The target is a 2OG-Fe(II) oxygenase from Cyanophyceae.

Target sequence: MTANLMSEFINYLRIENFLKQESVTRLISFCNKNEAKFAKAEMIPPSEGSRKSLVYYNYKDSIIQNRITSTLPMALPRLNLPIANIGGLTMDMQLTASGDGSFLAPHPDKTELTKHFLSFVYYFSATPKMFSGGKLLLHLRSPEDGCFVEVEPKNNSLILFDSKLWHEVLPVRVPSQQFIHSRFTVNGWFSNQVI

Starting minibinder sequence: MEIEKLENGFRFKENGITLEVVIYDEENEPIFRIFLQNPLGLSVDSVDYDFEKKILIVKFNDGKIFEIDLSGYDPEYDEIFKIAKENLK

Co-folded model of the target and the binder:
């Protein structure tokens, strides 16, 4: 690829109004009823100070899984990712609650170990929004570059990006300290199956 | 300015931002979904449709406004936008 610094972009896709409103309402209600099932997120390997959030582990929702998966034929070409092997991709997703002081330090999702291919973040929250901060920063190359975009965690929007992109989540503020006022996400990735 | 018709909506490009409006969901039900490619940190703040002038008005979080003239387009969009507009709130 010939580099053209004047035309370089941080390639990502934003989908507004991703789910029907009744599905968004269902997700908020689910979180409200299940606060006790969210637990502190664990990093692998454990890394003190790299992440603060609550995760509903083993979250299963075939409706949202299918809706996100259905975006792949449109999303992959627009992200310059191979489309020939969609049926061979595997998907993992988490339901995450980012309350007051939550953050995620800069990292890429694609590593030698994970084989992540495409990363996604679906945002939902109470209406009106009762948190501030929590923007996703997508870096052009690395955090040291100083070249990034700030992505607003708008309710009912889906963000898709190449898992190799360095990204971070800026601190969330929830003045009320109430769980239901968190920045919620259904987030995860699609991975290549290499046999 | 030209609008590219898609199977389930239309595409509009201005100032390096590609906006695709999807008016039918995966079950062919009316919806108003917006795809933004490389939007440089922009998100959609609000959407309105002027039924008299047939202009779709998209306002971004930085105050930028796209006015998309659909007056020469298929009249069925008026009914779709009536239904979909209620779902954008």
């Amino acid at each position: 690829m010939t580099a053209n610094l004047m035309s370089e972009f941080i390639n990502y896709l934003r989908i507004e109004n991703f789910l029907k409103q009744e599905s968004v309402t269902r997700l908020i209600s689910f979180c409200n009823k299940n606060e006790a099932k969210f637990a502190k997120a664990e990093m692998i390997p454990p890394s003190e100070g790299s992440r603060k959030s609550l995760v509903y582990y083993n979250y299963k929702d075939s409706i949202i899984q299918n809706r996100i998966t259905s975006t792949l034929p449109m999303a992959l070409p627009r992200l310059n990712l191979p489309i020939a092997n969609i049926g061979g991709l595997t998907m993992d997703m988490q339901l995450t609650a980012s309350g007051d002081g939550s953050f995620l330090a800069p990292h890429p999702d694609k590593t030698e170990l994970t084989k992540h291919f495409l990363s996604f973040v679906y945002y939902f929250s109470a209406t009106p929004k009762m948190f501030s901060g929590g923007k996703l920063l997508l870096h052009l190359r690395s955090p040291e570059d100083g070249c990034f975009v700030e992505v607003e965690p708008k309710n009912n929007s889906l963000i898709l990006f190449d898992s190799k992109l360095w990204h971070e989540v800026l601190p969330v503020r929830v003045p009320s300290q109430q769980f239901i006022h968190s920045r919620f996400t259904v987030n995860g990735w699609f991975s290549n199956q290499v046999i | 300015m030209e609008i590219e018709k898609l199977e389930n909506g239309f595409r509009f490009k201005e100032n390096g931002i590609t906006l695709e409006v999807v008016i039918y969901d995966e079950e062919n039900e009316p919806i108003f979904r917006i795809f933004l490619q490389n939007p440089l940190g922009l998100s959609v703040d609000s959407v309105d449709y002027d039924f008299e002038k047939k202009i779709l008005i998209v306002k971004f979080n930085d105050g930028k406004i796209f006015e998309i003239d659909l007056s020469g387009y298929d009249p069925e969009y008026d009914e779709i936008f009536k239904i979909a507009k209620e779902n954008l709130k």

All structures and outcomes here are computed predictions, and none is measured in an assay.

## Design 1: E26F/L88F

Binder E26, on strand 3, forms a salt bridge with target R67, and binder loop residue L88 rests against target N17. In the presence of E26F/L88F, predicted binding appears greatly diminished. The variant has no reliable placement on the target. Loss of the salt bridge is a plausible cause, although the two replacements cannot be separated. The starting sequence remains the incumbent, the best design so far.

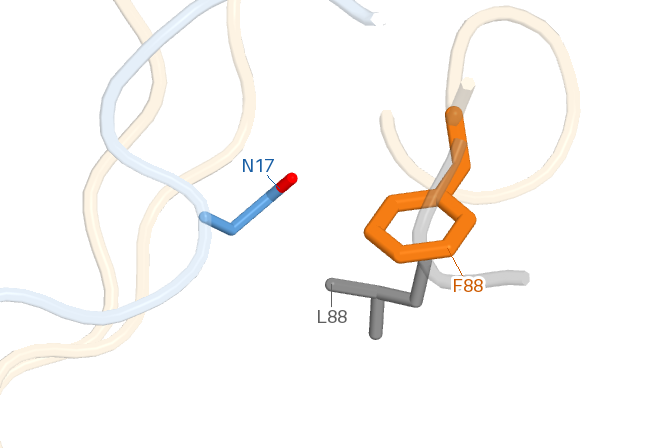
L88F is overlaid on the earlier pose near target N17, with the old side chain gray, the new one orange and the target blue. Throughout, dashed lines are the polar contacts of just the one model drawn; the description keeps to bonds found in a majority of the models.

## Design 2: D25I/L40I

Binder D25, on strand 3, pairs with the positive charge of target K20, and binder loop residue L40 contacts target F9. D25I/L40I makes for a much worse predicted binder and is discarded. Its position on the target is uncertain. Either the lost charge pair or the altered branching beside target F9 may be responsible.

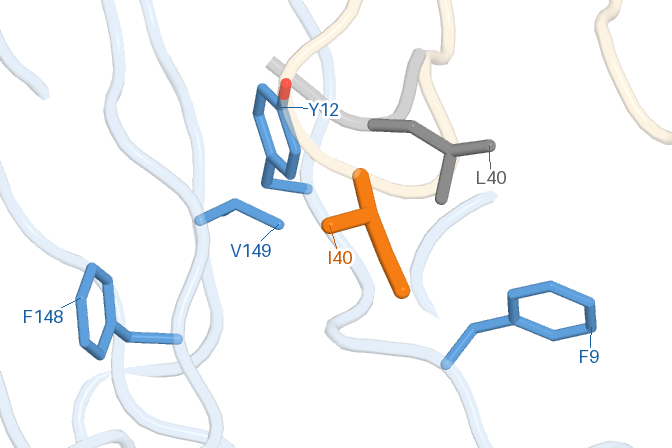
L40I is superimposed on the earlier pose, with target F9, Y12, F148 and V149.

## Design 3: L40M/V44Q

In the binder loop, L40 touches target F9, while V44 lies against target E16 and hydrogen-bonds through its backbone to target E16 and K154. The L40M/V44Q variant is predicted to perform far worse than the incumbent, which stands. No dependable complex emerges. Longer, more flexible side chains may unsettle this loop, but neither replacement is tested alone.

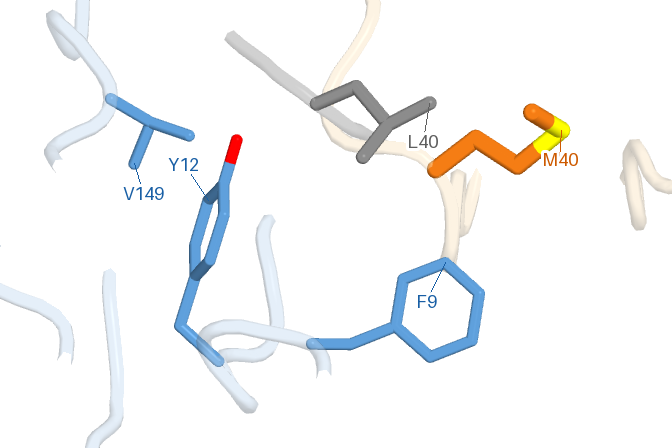
L40M is overlaid on the earlier pose, with target F9, Y12 and V149.

## Design 4: Q37I

Binder Q37, on strand 4, contacts target L13 and R78 and hydrogen-bonds to the backbone of the latter. In the presence of Q37I, predicted binding appears enhanced, and the variant becomes the incumbent.

Isoleucine keeps both packing contacts without the hydrogen bond. Elsewhere, binder E26 gains packing and a hydrogen bond with target S70, while binder E27 loses its salt bridge to target K20. Isoleucine branches at the β-carbon, which favors strand conformations, and its nonpolar surface probably suits the target leucine and the aliphatic stem of the arginine.

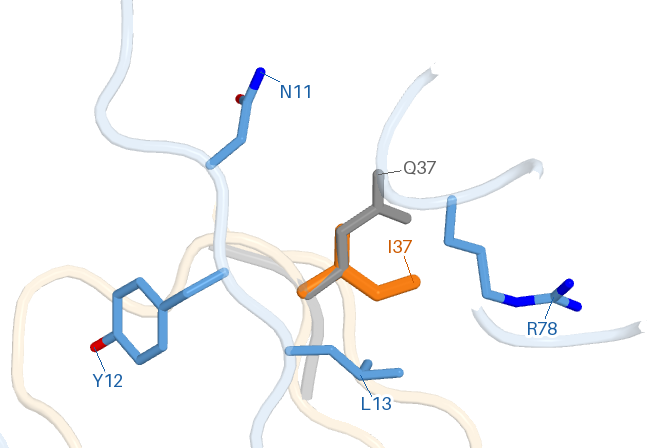
Q37I is shown with target N11, Y12, L13 and R78.

## Design 5: N87L

Binder N87, in helix 1, only grazes target Q21. N87L makes for a much worse predicted binder and is not kept. The variant has no well-defined bound arrangement, and the marginal original contact does not explain so large an effect.

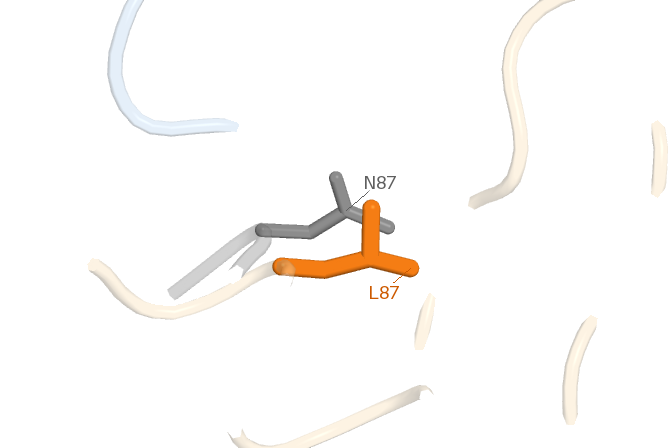
N87L is superimposed on the earlier pose, with no target residue near enough to draw.

## Design 6: Y24M/Y73R

Neither binder Y24, on strand 3, nor binder Y73, in a loop, contacts the target consistently. The Y24M/Y73R variant is predicted to perform better than the incumbent, and both replacements are carried forward with Q37I.

Binder M24 now lies against target M74, as does binder V22, whereas R73 makes no stable contact. Binder E26 gains packing against target R67, and binder E29 forms a salt bridge with target K20. The like charges of binder R33 and target R67 are no longer close. Flexible methionine may complete a hydrophobic cluster around target M74, although a contribution from Y73R cannot be excluded.

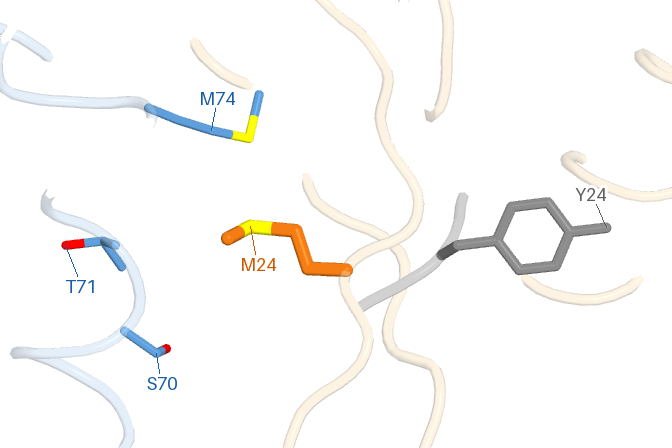
Y24M is shown with target S70, T71 and M74.

## Design 7: F32Y

Binder F32, on strand 4, hydrogen-bonds through its backbone to target N17. In the presence of F32Y, predicted binding appears sharply diminished, so phenylalanine stays. The binder cannot be placed with confidence. A backbone contact does not explain sensitivity to an added hydroxyl, which may instead disturb the binder's own packing.

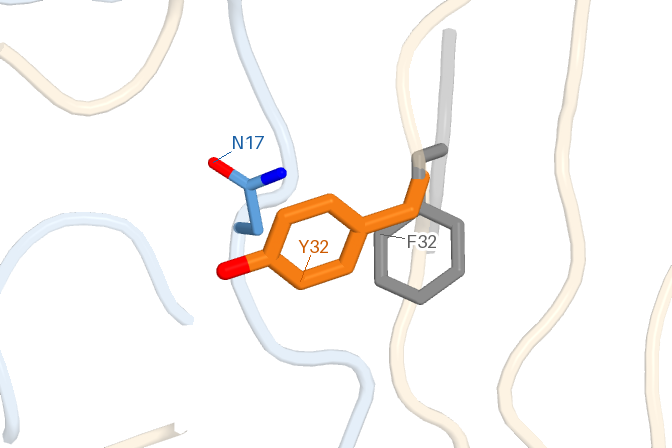
F32Y is shown with target N17.

## Design 8: I37L

In the incumbent, binder I37 rests against target R78. I37L makes for a far worse predicted binder, and isoleucine is retained.

Leucine still touches target R78, but binder E20 loses its packing on that residue and binder M24 loses contact with target M74. Binder R33 again approaches the like charge of target R67. Because the two isomers are similarly hydrophobic, shape is the likely difference: β-branching may hold the strand so that neighboring contacts can form.

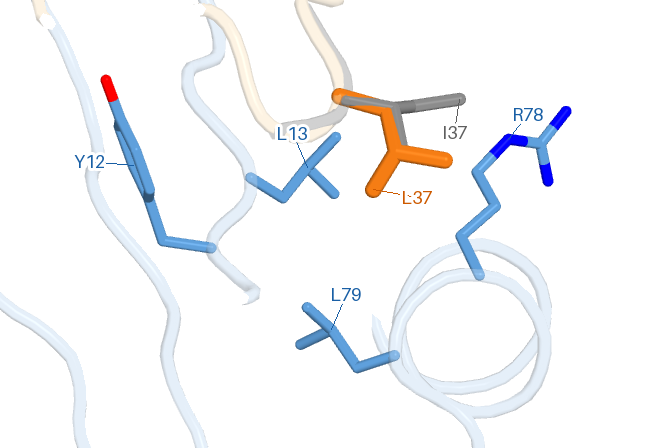
I37L is shown with target Y12, L13, R78 and L79.

## Design 9: N38Y

Binder N38, in the loop after strand 4, contacts and hydrogen-bonds to target N11, and both its backbone and side chain bond to the backbone of target Y12. The N38Y variant is predicted to perform far worse than the incumbent and is dropped. No reliable complex results. A bulky ring probably cannot reproduce the short-range hydrogen bonds of the small amide.

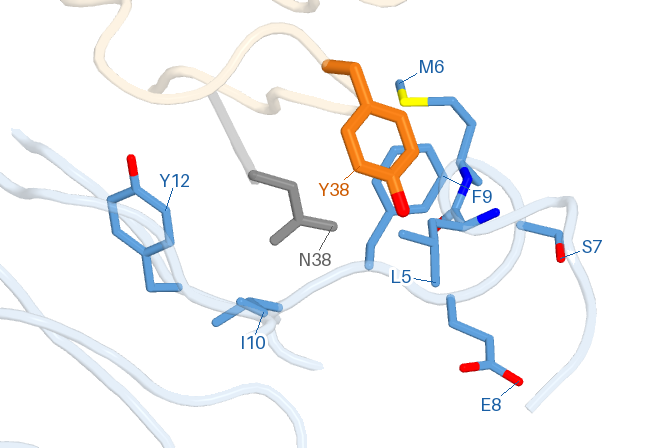
N38Y is overlaid on the earlier pose, with target residues including F9, I10 and Y12.

## Design 10: I37E/N38W

Binder I37 contacts target R78, and binder N38 hydrogen-bonds to target N11 and Y12. In the presence of I37E/N38W, predicted binding appears greatly diminished, and the incumbent stands. The placement is too uncertain to show whether glutamate pairs with target R78. Losing the β-branched side chain, the small amide or both could account for the result.

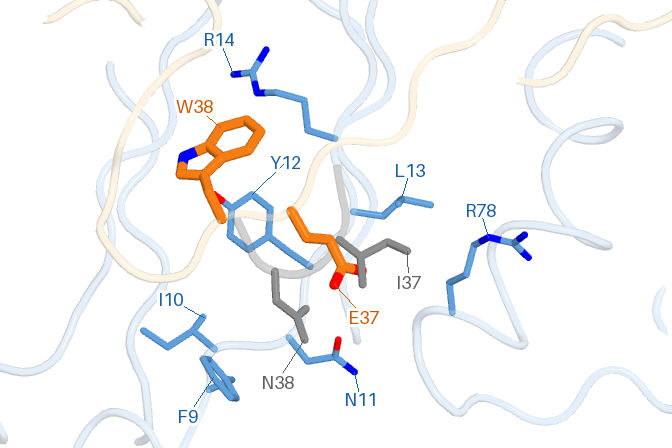
I37E/N38W is superimposed on the earlier pose, with target residues including N11, Y12, L13 and R78.

## Design 11: E20Q/S43R

Binder E20, on strand 3, lies against target R78 in a salt bridge, and binder loop residue S43 touches target R14. E20Q/S43R makes for a much worse predicted binder and is discarded. Its contacts cannot be assigned reliably. One replacement removes an attraction to a target arginine and the other puts a positive charge beside a second, so either may be costly.

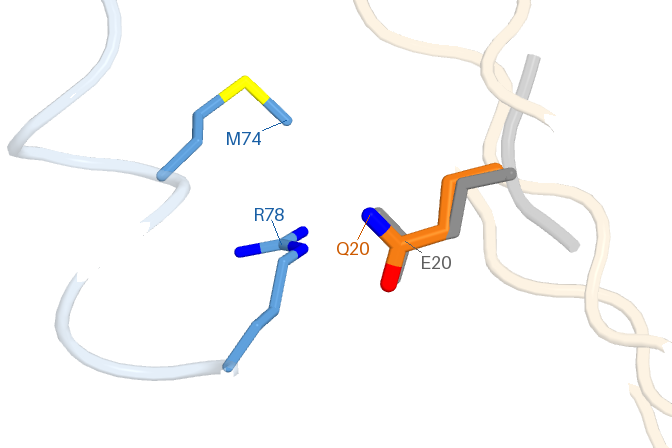
E20Q is overlaid on the earlier pose, with target M74 and R78.

## Design 12: E26Q

Binder E26 packs against target R67, pairs with its charge and hydrogen-bonds to target S70. The E26Q variant is predicted to perform far worse than the incumbent, so glutamate stays. The variant finds no settled position. Glutamine preserves size and hydrogen-bonding capacity, which points to the negative charge as the important feature, consistent with E26F/L88F.

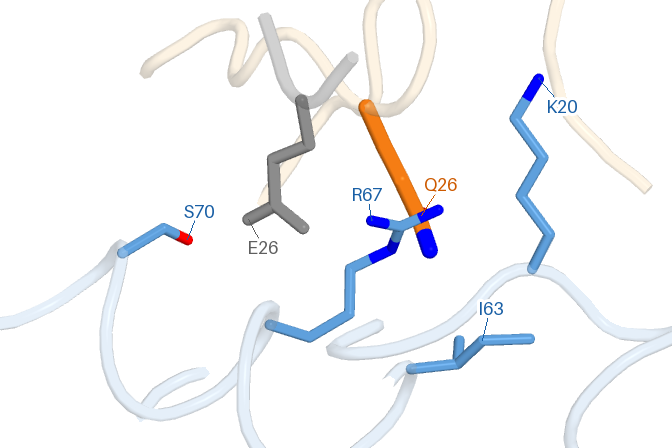
E26Q is superimposed on the earlier pose, with target K20, I63, R67 and S70.

## Design 13: L42V

Binder loop residue L42 makes only glancing contact with target Y12 and R14. In the presence of L42V, predicted binding appears strongly diminished, and the replacement is dropped. The bound geometry is uncertain. Target contacts offer little explanation, but leucine may support the shape of the loop.

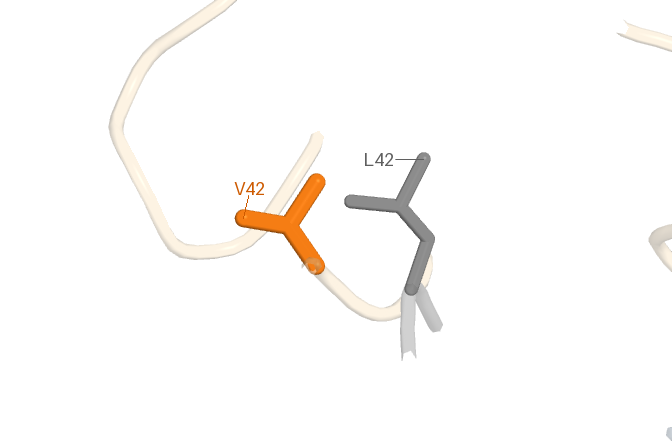
L42V is overlaid on the earlier pose, with no target residue within drawing range.

## Design 14: L42R

The same binder leucine, at the fringe of target Y12 and R14, is replaced by arginine. L42R makes for a far worse predicted binder, and leucine is retained. Again no dependable complex emerges. Since both a smaller nonpolar residue and a longer charged one fare poorly, the loop may need leucine's particular size and shape.

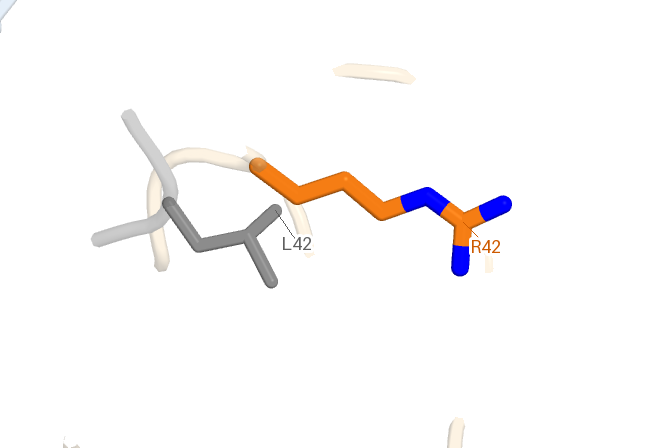
L42R is superimposed on the earlier pose, with no target residue close enough to appear.

## Design 15: E27D/I37K

Binder loop residue E27 forms a salt bridge with target R67 in the incumbent, and binder I37 contacts target R78. The E27D/I37K variant is predicted to perform far worse than the incumbent and is not kept. It cannot be positioned reliably. Lysine lacks β-branching and may repel target R78, while the shorter aspartate may fail to reach target R67. Their effects are not separated.

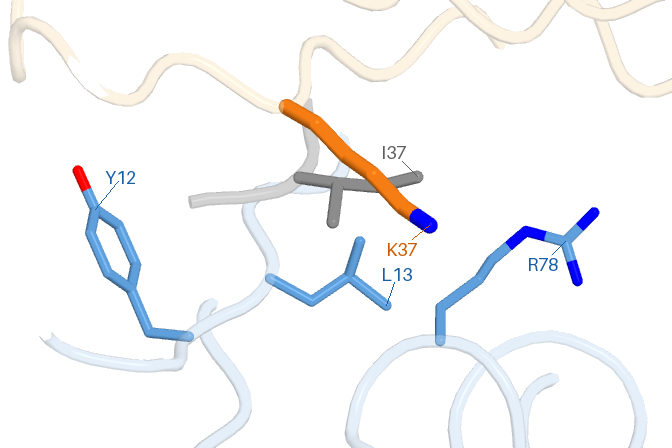
I37K is overlaid on the earlier pose, with target Y12, L13 and R78.

## Design 16: I80F

Binder I80, in helix 1, has no persistent contact with the target. In the presence of I80F, predicted binding appears enhanced, and the variant becomes the incumbent.

Phenylalanine makes no consistent target contact either. Elsewhere, the backbone of binder P30 gains a hydrogen bond to target K20, and binder L88 loses contact with target N17. The effect is presumably indirect, perhaps through internal packing that adjusts how strand 4 meets the target.

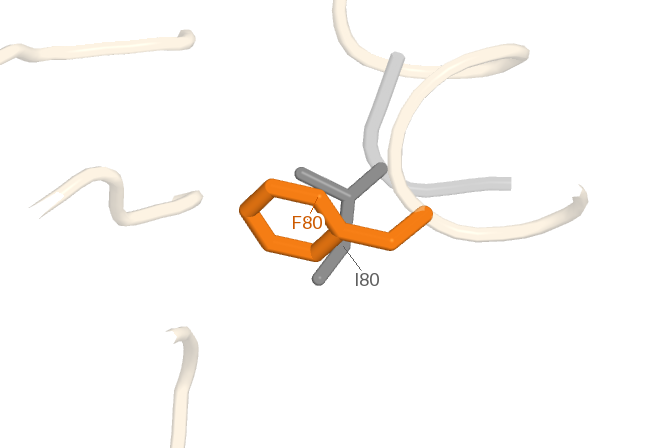
I80F is shown, with no target residue near enough to draw.

## Final design and target preferences

The best design overall carries Y24M/Q37I/Y73R/I80F. It is predicted to bind far better than the starting sequence, and its interface is modelled with confidence.

Final sequence: MEIEKLENGFRFKENGITLEVVIMDEENEPIFRIFLINPLGLSVDSVDYDFEKKILIVKFNDGKIFEIDLSGRDPEYDEFFKIAKENLK

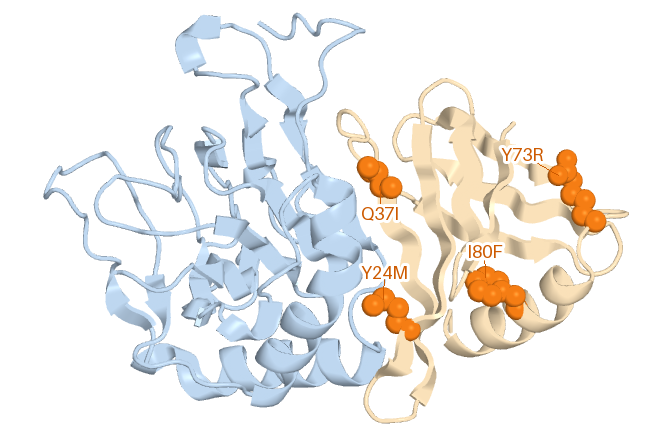
The final complex is shown with the target pale blue, the binder pale orange and the side chains that differ from the start as orange spheres.

The predictions favor a binder that pairs a strand with target residues Y12 to E16. Binder I34, L36 and N38 form backbone hydrogen bonds with target E16, R14 and Y12, respectively, flanked by further backbone bonds from binder P30, F32, G41 and V44. Binder position 38 favors a small amide that adds its own hydrogen bonds, and position 37 favors nonpolar, β-branched isoleucine over glutamine or leucine.

Beside this strand, the favored designs cover target L13, I15 and M74 with binder F35, joined at M74 by binder M24, although methionine is tested only together with Y73R. Binder glutamates meet the target's arginines, E20 at R78 and E26 and E27 at R67, and the evidence that charge matters is clearest for E26. Away from the interface, phenylalanine is preferred to isoleucine at binder position 80.

The predictions disfavor neutralizing binder E26, placing a large aromatic residue at position 38 and, on the weaker evidence of paired replacements, adding positive charge near target R14 or R78. They also favor keeping binder F32, L42 and N87, since a side chain with little target contact is not necessarily free to change.